# A nanobody interface with a Coprobacillaceae transposase domain

A site built from helices and a loop poses a problem of shape and solvation: a binder must cover apolar surface without crowding it, while leaving nearby polar groups with partners. The target here is a transposase domain-containing protein from Coprobacillaceae, possibly a single domain of it, and the binder is a nanobody. All structures are models, and every effect on binding is a calculated estimate that no experiment has tested.

Target sequence: MFSNSINGAKASGAAYSIIESAKINGLKPYEYIEYILTRMTGNKLTADLLEKIMPWSEELPKNLYKNKKA

Starting nanobody: QVQLVESGGGSVQAGGSLRLSCVASGDISILLLMGWFRQAPGKEREGVAALYTFVGITYYADSVKGRFTVSLDNAKNTVYLQMNSLKPEDTALYYCAAGSLFSKNLLSPKNYKYWGQGTQVTVSA

Structure prediction before any mutation:
């Protein structure tokens, strides 16, 4: 499936920048990038979808956050 | 480590068109945002049009919607601003800008780290 997707794929500047954006927002970076790639696969990328997958979106699965907020 | 060079500015009559170009060089693979800003004398720099580099989703200031189109040519590392139906109020120094982080407001200059020197657009009545 996506085993080794980020670690085994050649690093790209865009992927690196997305990872940095996730870190700033308190997200697990590799889990976040995998999540957004999954959401974008098979779906037409619209402004609505893009807003829902942004690192600050309240619709992100809670398991993407690096630290518990409790 | 990113350089942006604008071109295509000039003088036109109201109702005319211009296309601005911005060539990016250096470590450009890190860029997620590219956009156009403008500043008229005595006014604050304002966002005109912007896009995320990895998708075809674009954002425009209300004052230019329907008249301006921002686009990206990945093969040439060039972002364009097609300006149609130009008005005297569009007269300004136009800047290309780029950033490397996701941002809530692509039309805010605070979200852009890299800037060009600007190209003048003058629209006469």
């Amino acid at each position: 499936m996506f085993s080794n997707s980020i670690n085994g794929a050649k690093a790209s500047g865009a992927a690196y920048s997305i990872i940095e954006s996730a870190k700033i927002n308190g997200l697990k970076p590799y889990e976040y990038i995998e999540y957004i790639l999954t959401r974008m696969t098979g779906n037409k990328l619209t402004a609505d979808l893009l807003e829902k997958i942004m690192p600050w979106s309240e619709e992100l699965p809670k398991n993407l956050y690096k630290n518990k907020k409790a | 480590q990113v350089q942006l060079v604008e071109s295509g500015g000039g003088s036109v009559q109201a109702g005319g068109s211009l296309r601005l170009s911005c060539v990016a060089s250096g470590d450009i693979s890190i860029l997620l945002l590219m956009g156009w800003f403008r500043q008229a004398p005595g006014k604050e720099r304002e966002g005109v049009a912007a896009l995320y580099t990895f998708v075809g989703i674009t954002y425009y200031a209300d004052s230019v919607k329907g008249r301006f189109t921002v686009s990206l040519d990945n093969a040439k590392n060039t972002v364009y601003l097609q300006m149609n139906s130009l008005k005297p109020e569009d007269t300004a120094l136009y800047y290309c800008a780029a950033g490397s982080l996701f941002s809530k407001n692509l039309l805010s200059p605070k979200n852009y780290k890299y800037w060009g020197q600007g190209t003048q657009v003058t629209v006469s009545a």

Numbering is sequential along each chain and follows no antibody scheme. Every mutation is in the nanobody, and each mutant is made from, and compared with, the running best.

## The three binding loops

The starting nanobody has no reliably modelled position on the target, so its contacts cannot be assigned. The first mutant changes leucine 101 to phenylalanine and serine 103 to arginine in CDR3. Predicted binding is weaker, and the placement remains uncertain.

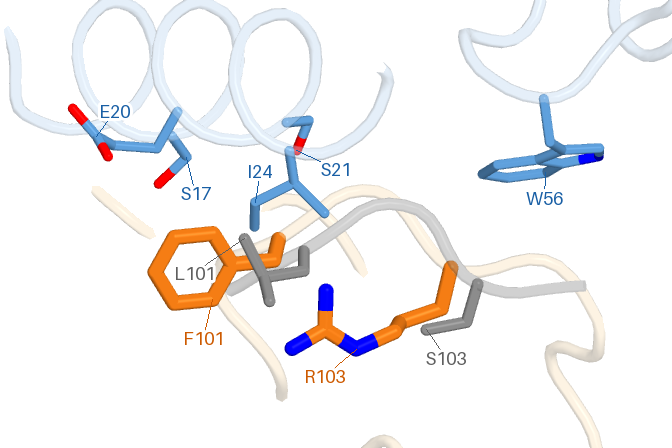
Leucine 101 to phenylalanine and serine 103 to arginine near target Glu20, Ile24 and Trp56, with old side chains gray, new ones orange and target residues blue. In every panel, a dashed line is a polar contact in that particular model; the text goes by what most predictions agree on, which may be fewer bonds.

Next come serine 29 to threonine and isoleucine 30 to tyrosine in CDR1, with lysine 104 to valine in CDR3. The predicted effect is negative, and no dependable structure is available to explain it.

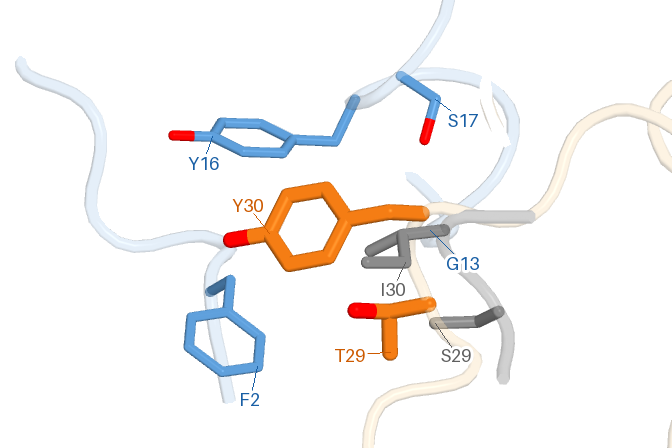
Serine 29 to threonine and isoleucine 30 to tyrosine near target Gly13, Tyr16 and Ser17.

Serine 29 to threonine is then paired with valine 55 to isoleucine in CDR2, each adding one carbon. Computed binding goes down, again without a settled orientation.

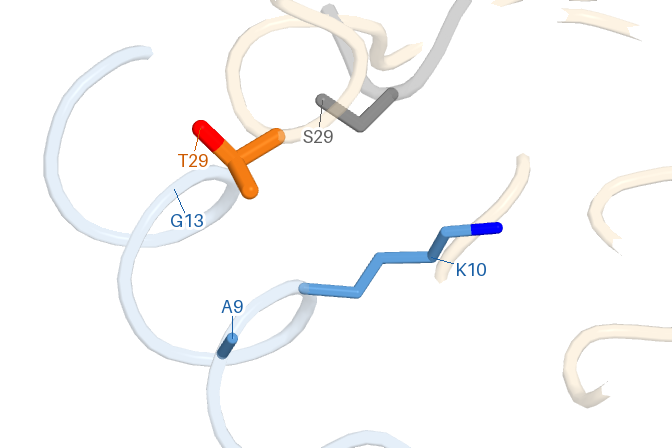
Serine 29 to threonine near target Ala9, Lys10 and Gly13.

Another mutant changes serine 100 to tryptophan and phenylalanine 102 to leucine in CDR3. Predicted binding is much stronger, and this becomes the running best. A defined interface appears: Trp100 lies against target Tyr16 and Glu20, while Leu102 meets target Ser21, Met54, Pro55 and Trp56. Hydrogen bonds involving backbone link Trp100 to target Ser17 and Leu102 to target Ser21. A broad ring and a compact aliphatic group probably anchor the loop across helix and loop, although their contributions cannot be separated.

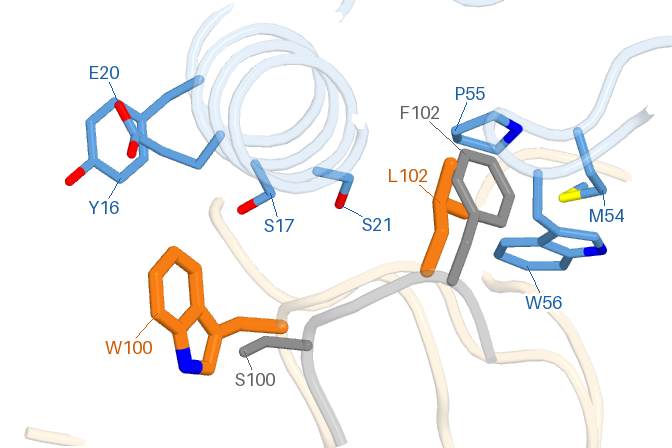
Serine 100 to tryptophan and phenylalanine 102 to leucine near target Tyr16, Glu20, Pro55 and Trp56.

## CDR2 and its flanking loops

Serine 29 to aspartate, glycine 56 to serine and leucine 101 to arginine follow. Ser29 shares a main-chain hydrogen bond with target Ala14, Gly56 grazes target Phe2, and Leu101 covers target Glu20, Ser21 and Ile24. The combination is computed to be unfavorable. Asp29 keeps the bond, Ser56 has no lasting partner, and Arg101 retains only target Ile24. Lost packing may be responsible, and arginine forms no compensating salt bridge with target Glu20.

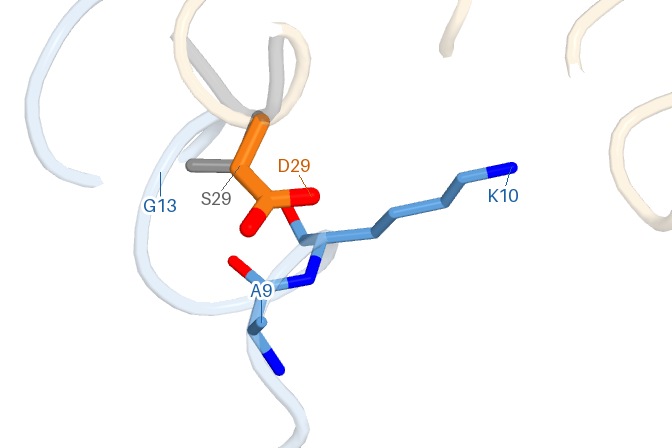
Serine 29 to aspartate near target Ala9, Lys10 and Gly13.

The next mutations are leucine 33 to glutamine, phenylalanine 54 to leucine and asparagine 111 to serine. Only Phe54 reaches the target, brushing Ser3 and Ser5. Predicted binding is improved, and all three are carried forward. Leu54 settles against target Ile6 and Ala14, plausibly a better apolar match. Gln33 and Ser111 make no persistent contact, but indirect effects remain possible.

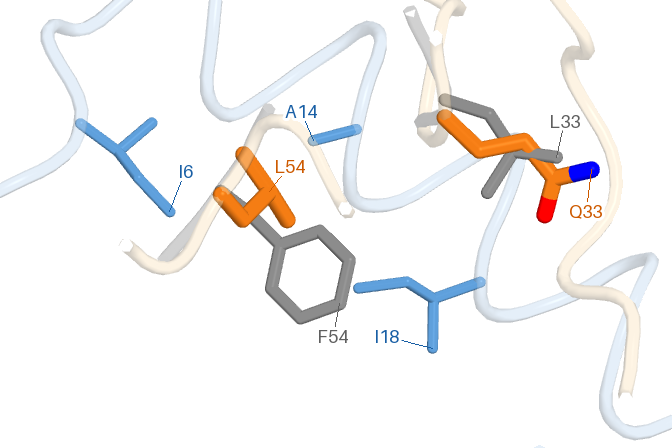
Phenylalanine 54 to leucine and leucine 33 to glutamine, with target Ile6, Ala14 and Ile18.

Leucine 32 to valine accompanies isoleucine 57 to leucine. Leu32 rests on target Ala14, Ser17 and Ile18, and Ile57 on target Thr46, Ala47 and Leu50. The predicted effect is positive, giving a new running best. Val32 only skims target Ser17, and Leu57 keeps target Ala47 and Leu50. Elsewhere, Leu54 gains target Ile18 and Tyr52 trades target Leu50 for Trp56, while Val55 loses target Leu45 and Trp100 its packing on target Ser17. The smaller valine may make room for CDR2 to reseat.

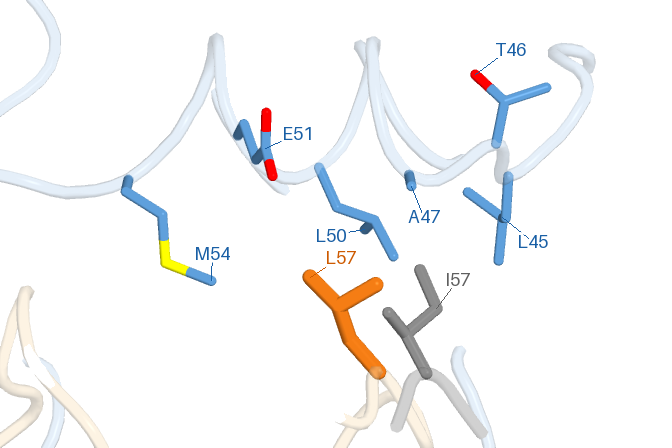
Isoleucine 57 to leucine near target Thr46, Ala47 and Leu50.

The following mutant combines isoleucine 30 to valine, tyrosine 52 to serine and serine 103 to threonine. Ile30 touches target Gly13 and has a backbone hydrogen bond to target Ser17; Tyr52 lies on target Met54 and Trp56, the latter grazed by Ser103. Computed binding goes down sharply. Val30 keeps only its bond, Ser52 loses both partners, and Thr103 changes little. Leu54 also leaves target Ala14, and Tyr59 loses its hydrogen bond to target Glu51, suggesting that removing the ring unsettles CDR2.

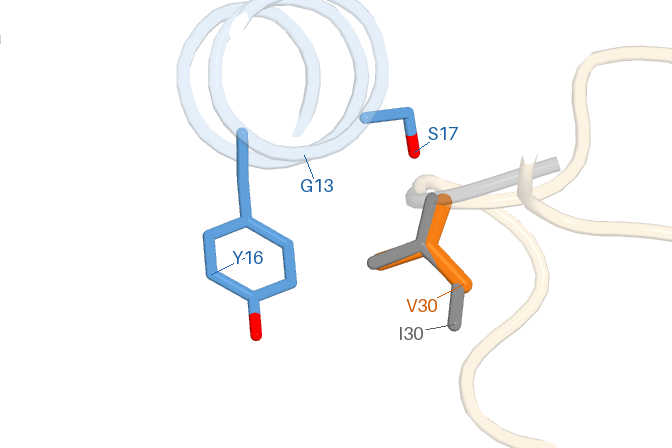
Isoleucine 30 to valine near target Gly13, Tyr16 and Ser17.

## Along the helix from target Gly13 to Ile24

Valine 32 to leucine is tested with leucine 101 to valine. Val32 has marginal contact with target Ser17, and Leu101 now spans target Glu20 and Ile24. Predicted binding is reduced. Leu32 recovers its former partners and Trp100 regains packing on target Ser17, but Leu54 loses target Ile18, for which the two leucines may compete. The shorter Val101 exchanges target Glu20 for Ser21.

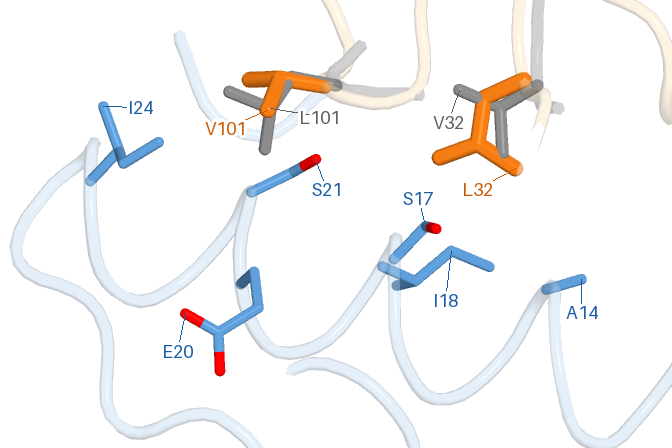
Leucine 101 to valine and valine 32 to leucine near target Ile18, Glu20 and Ile24.

Serine 29 to lysine, leucine 57 to glutamate and leucine 101 to aspartate alter the residues facing target Ala14, Ala47 and Leu50, and Glu20 and Ile24, respectively. The predicted effect is strongly negative, and the complex can no longer be modelled reliably. Burying carboxylates against apolar surface is probably costly, and Asp101 could also repel target Glu20.

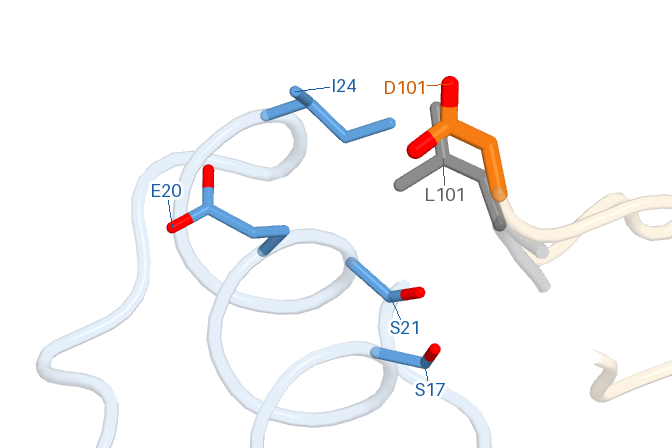
Leucine 101 to aspartate, overlaid on the earlier design's pose, near target Glu20 and Ile24.

Isoleucine 30 to asparagine and leucine 101 to methionine again vary the residues beside target Gly13 and Ser17, and Glu20 and Ile24. Predicted binding is weaker. Both keep their partners, Met101 adds target Ser21, and Val32 moves closer against target Ser17. These contacts do not explain the loss.

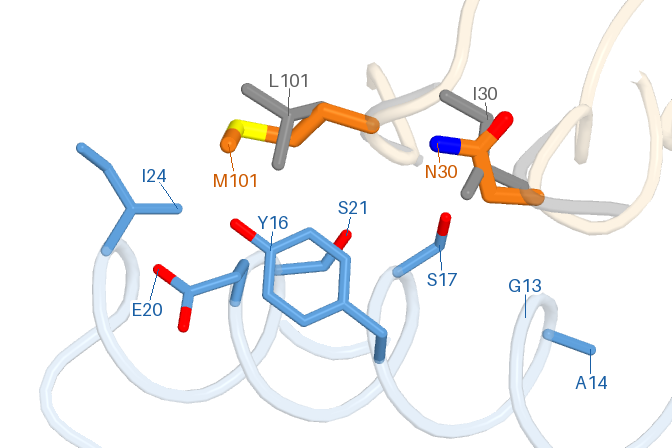
Leucine 101 to methionine and isoleucine 30 to asparagine near target Gly13, Ser17, Glu20 and Ile24.

## Around target Trp56 and the neighboring helices

Tyrosine 52 to phenylalanine removes a hydroxyl from the ring on target Met54 and Trp56, while tyrosine 59 to arginine replaces the partner of target Glu51. Predicted binding is essentially unchanged, so the running best stands. Phe52 preserves the packing and Arg59 forms a salt bridge with target Glu51. Unless the effects cancel, the hydroxyl is dispensable and either polar pairing serves.

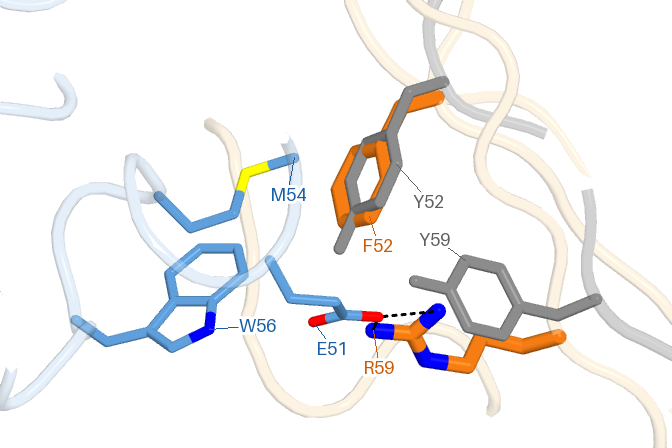
Tyrosine 52 to phenylalanine and tyrosine 59 to arginine near target Glu51, Met54 and Trp56.

Isoleucine 30 to leucine, tryptophan 100 to asparagine and lysine 104 to glycine come next. Ile30 contacts target Gly13 and Ser17, Trp100 covers target Tyr16 and Glu20, and Lys104 leans on target Trp56. The set is computed to be highly unfavorable. Leu30 adds target Tyr16, but Asn100 keeps only the backbone bond to target Ser17, and Gly104 scarcely reaches target Trp56. Removing two large side chains probably uncovers too much surface.

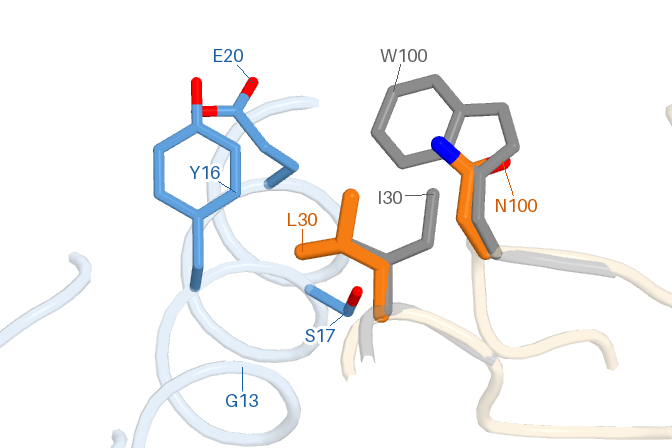
Isoleucine 30 to leucine and tryptophan 100 to asparagine near target Tyr16, Ser17 and Glu20.

A further mutant carries leucine 54 to lysine, valine 55 to alanine and leucine 102 to tyrosine. Leu54 contacts target Ala14 and Ile18, Val55 target Leu50, and Leu102 target Ser21, Pro55 and Trp56. Predicted binding is greatly reduced, and no trustworthy arrangement remains. Buried charge, lost packing and crowding could each contribute.

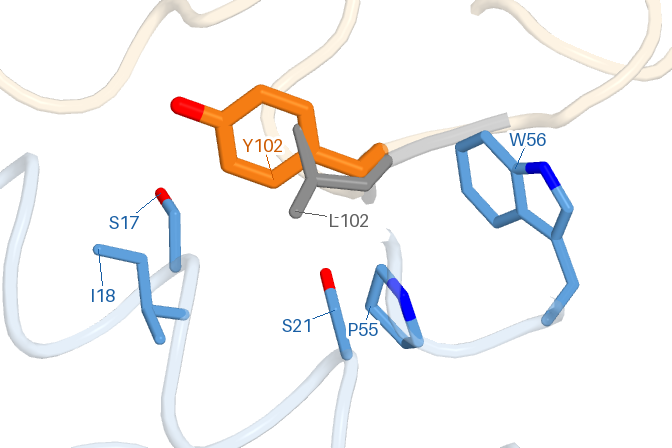
Leucine 102 to tyrosine near target Ser21, Pro55 and Trp56.

Isoleucine 30 to tyrosine, beside target Gly13, is paired with leucine 102 to valine, between target Ser21 and Trp56. Computed binding falls steeply. Tyr30 adds target Tyr16 and Val32 closes on target Ser17, while Val102 keeps its backbone bond to target Ser21 but no longer packs there. Valine may be too short, or the ring at 30 too bulky.

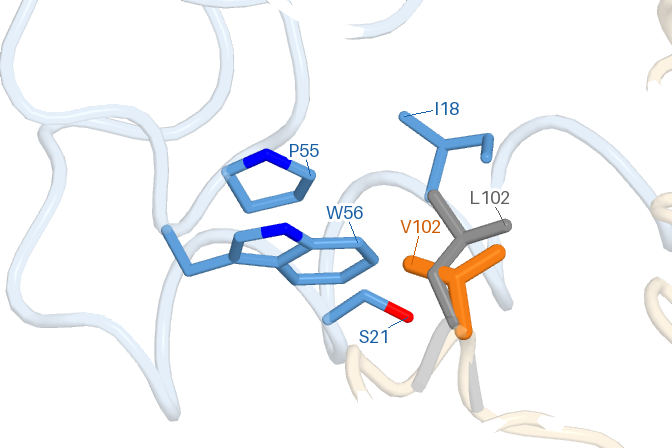
Leucine 102 to valine near target Ile18, Ser21, Pro55 and Trp56.

Serine 29 to tyrosine and leucine 102 to methionine replace residues bonded to target Ala14 and Ser21, respectively. The predicted effect is negative. Both bonds survive, Tyr29 adds target Ala9 and Lys10, and Met102 adds target Met54. The wider contact leaves the result unexplained.

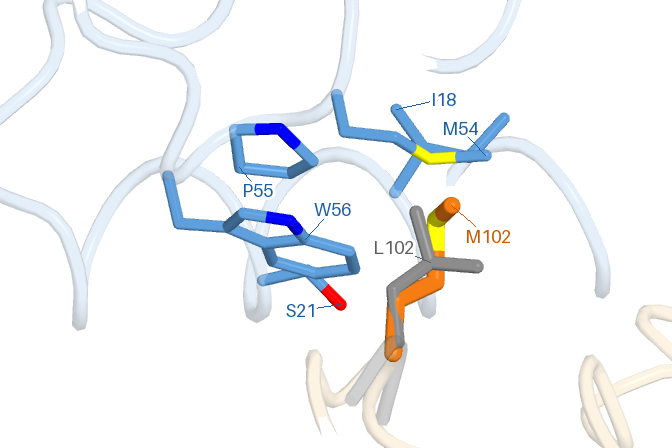
Leucine 102 to methionine near target Ser21, Met54, Pro55 and Trp56.

Isoleucine 30 to threonine and serine 103 to isoleucine act beside target Gly13 and Ser17 and at the edge of target Trp56. Predicted binding is reduced. Thr30 keeps the same partners, Ile103 only brushes target Ile24 and Trp56, and Val32 tightens against target Ser17. The contacts offer no clear cause.

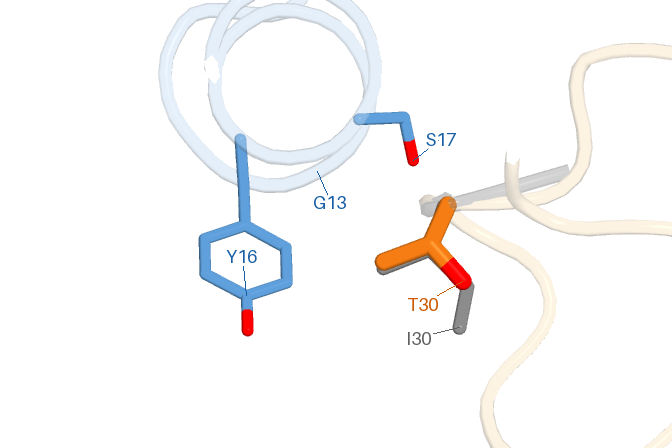
Isoleucine 30 to threonine near target Gly13, Tyr16 and Ser17.

Valine 55 to phenylalanine and leucine 101 to phenylalanine enlarge the side chains on target Leu50 and on target Glu20 and Ile24. Predicted binding is much weaker. Phe55 adds target Met40 and Met54, while Phe101 swaps target Glu20 for Ser21. Rigid rings may fit poorly where smaller aliphatic groups sit.

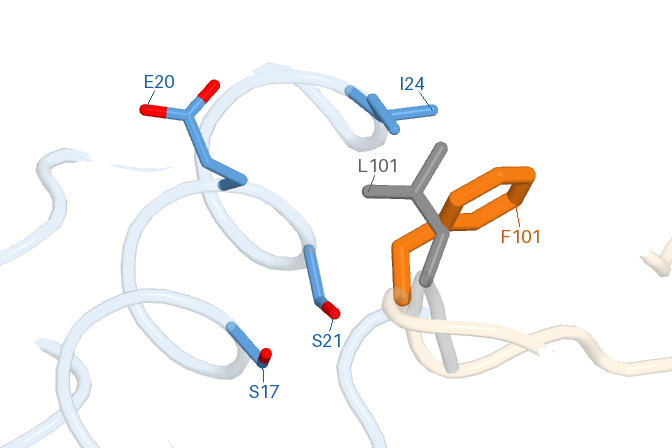
Leucine 101 to phenylalanine near target Glu20, Ser21 and Ile24.

Leucine 54 to phenylalanine and leucine 57 to isoleucine restore the starting residues opposite target Ala14 and Ile18, and Ala47 and Leu50. Computed binding goes down. Phe54 loses both partners and merely grazes target Met54. Ile57 adds target Leu45 and Thr46, Val55 regains target Leu45, and Tyr52 shifts from target Trp56 back to Leu50. The two leucines together appear to seat CDR2 better.

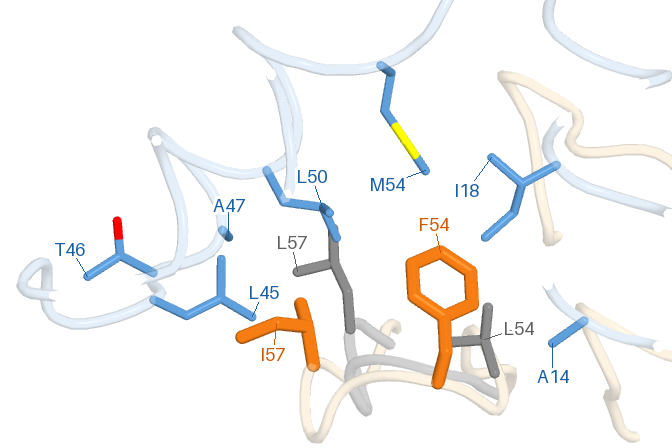
Leucine 57 to isoleucine and leucine 54 to phenylalanine near target Ala14, Ile18, Ala47 and Leu50.

## The resulting interface

The best design overall carries Val32, Gln33, Leu54, Leu57, Trp100, Leu102 and Ser111. Its predicted binding is far stronger than that of the start, and its interface is modelled with confidence.

Final nanobody: QVQLVESGGGSVQAGGSLRLSCVASGDISILVQMGWFRQAPGKEREGVAALYTLVGLTYYADSVKGRFTVSLDNAKNTVYLQMNSLKPEDTALYYCAAGWLLSKNLLSPKSYKYWGQGTQVTVSA

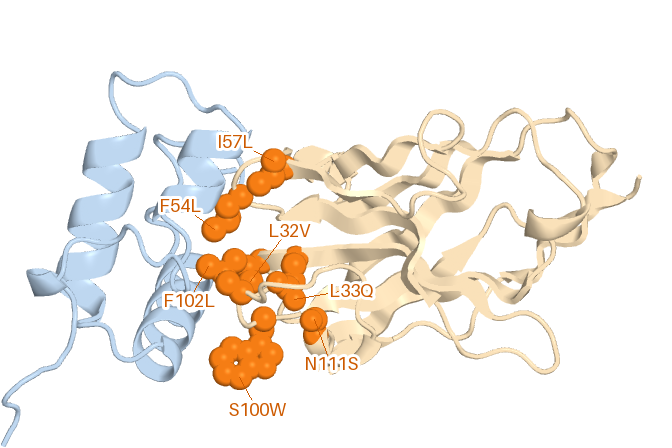
The final complex, with the target pale blue, the nanobody pale orange and side chains that differ from the start as orange spheres.

Because mutations come in groups, preferences at single positions are inferences. In CDR3, the predictions favor a large aromatic at 100 over target Tyr16 and Glu20, leucine at 101 against target Ile24, and leucine at 102 between target Ser21, Pro55 and Trp56, with Lys104 also covering that tryptophan. In CDR2 they favor an aromatic ring at 52 on target Met54 and Trp56, leucine at 54 on target Ala14 and Ile18, Val55 and Leu57 around target Leu50, and a hydrogen-bond donor or cation at 59 for target Glu51. In CDR1, Ser29 and Ile30 hold the target helix largely through backbone hydrogen bonds, with a small residue at 32 beside them.

The predictions disfavor charges at 54, 57 and 101, rings at 54, 55, 101 and 102, and truncation of 52 or 100. Extra contact alone is a poor guide: the modelled site prefers apolar side chains of the appropriate size and branching.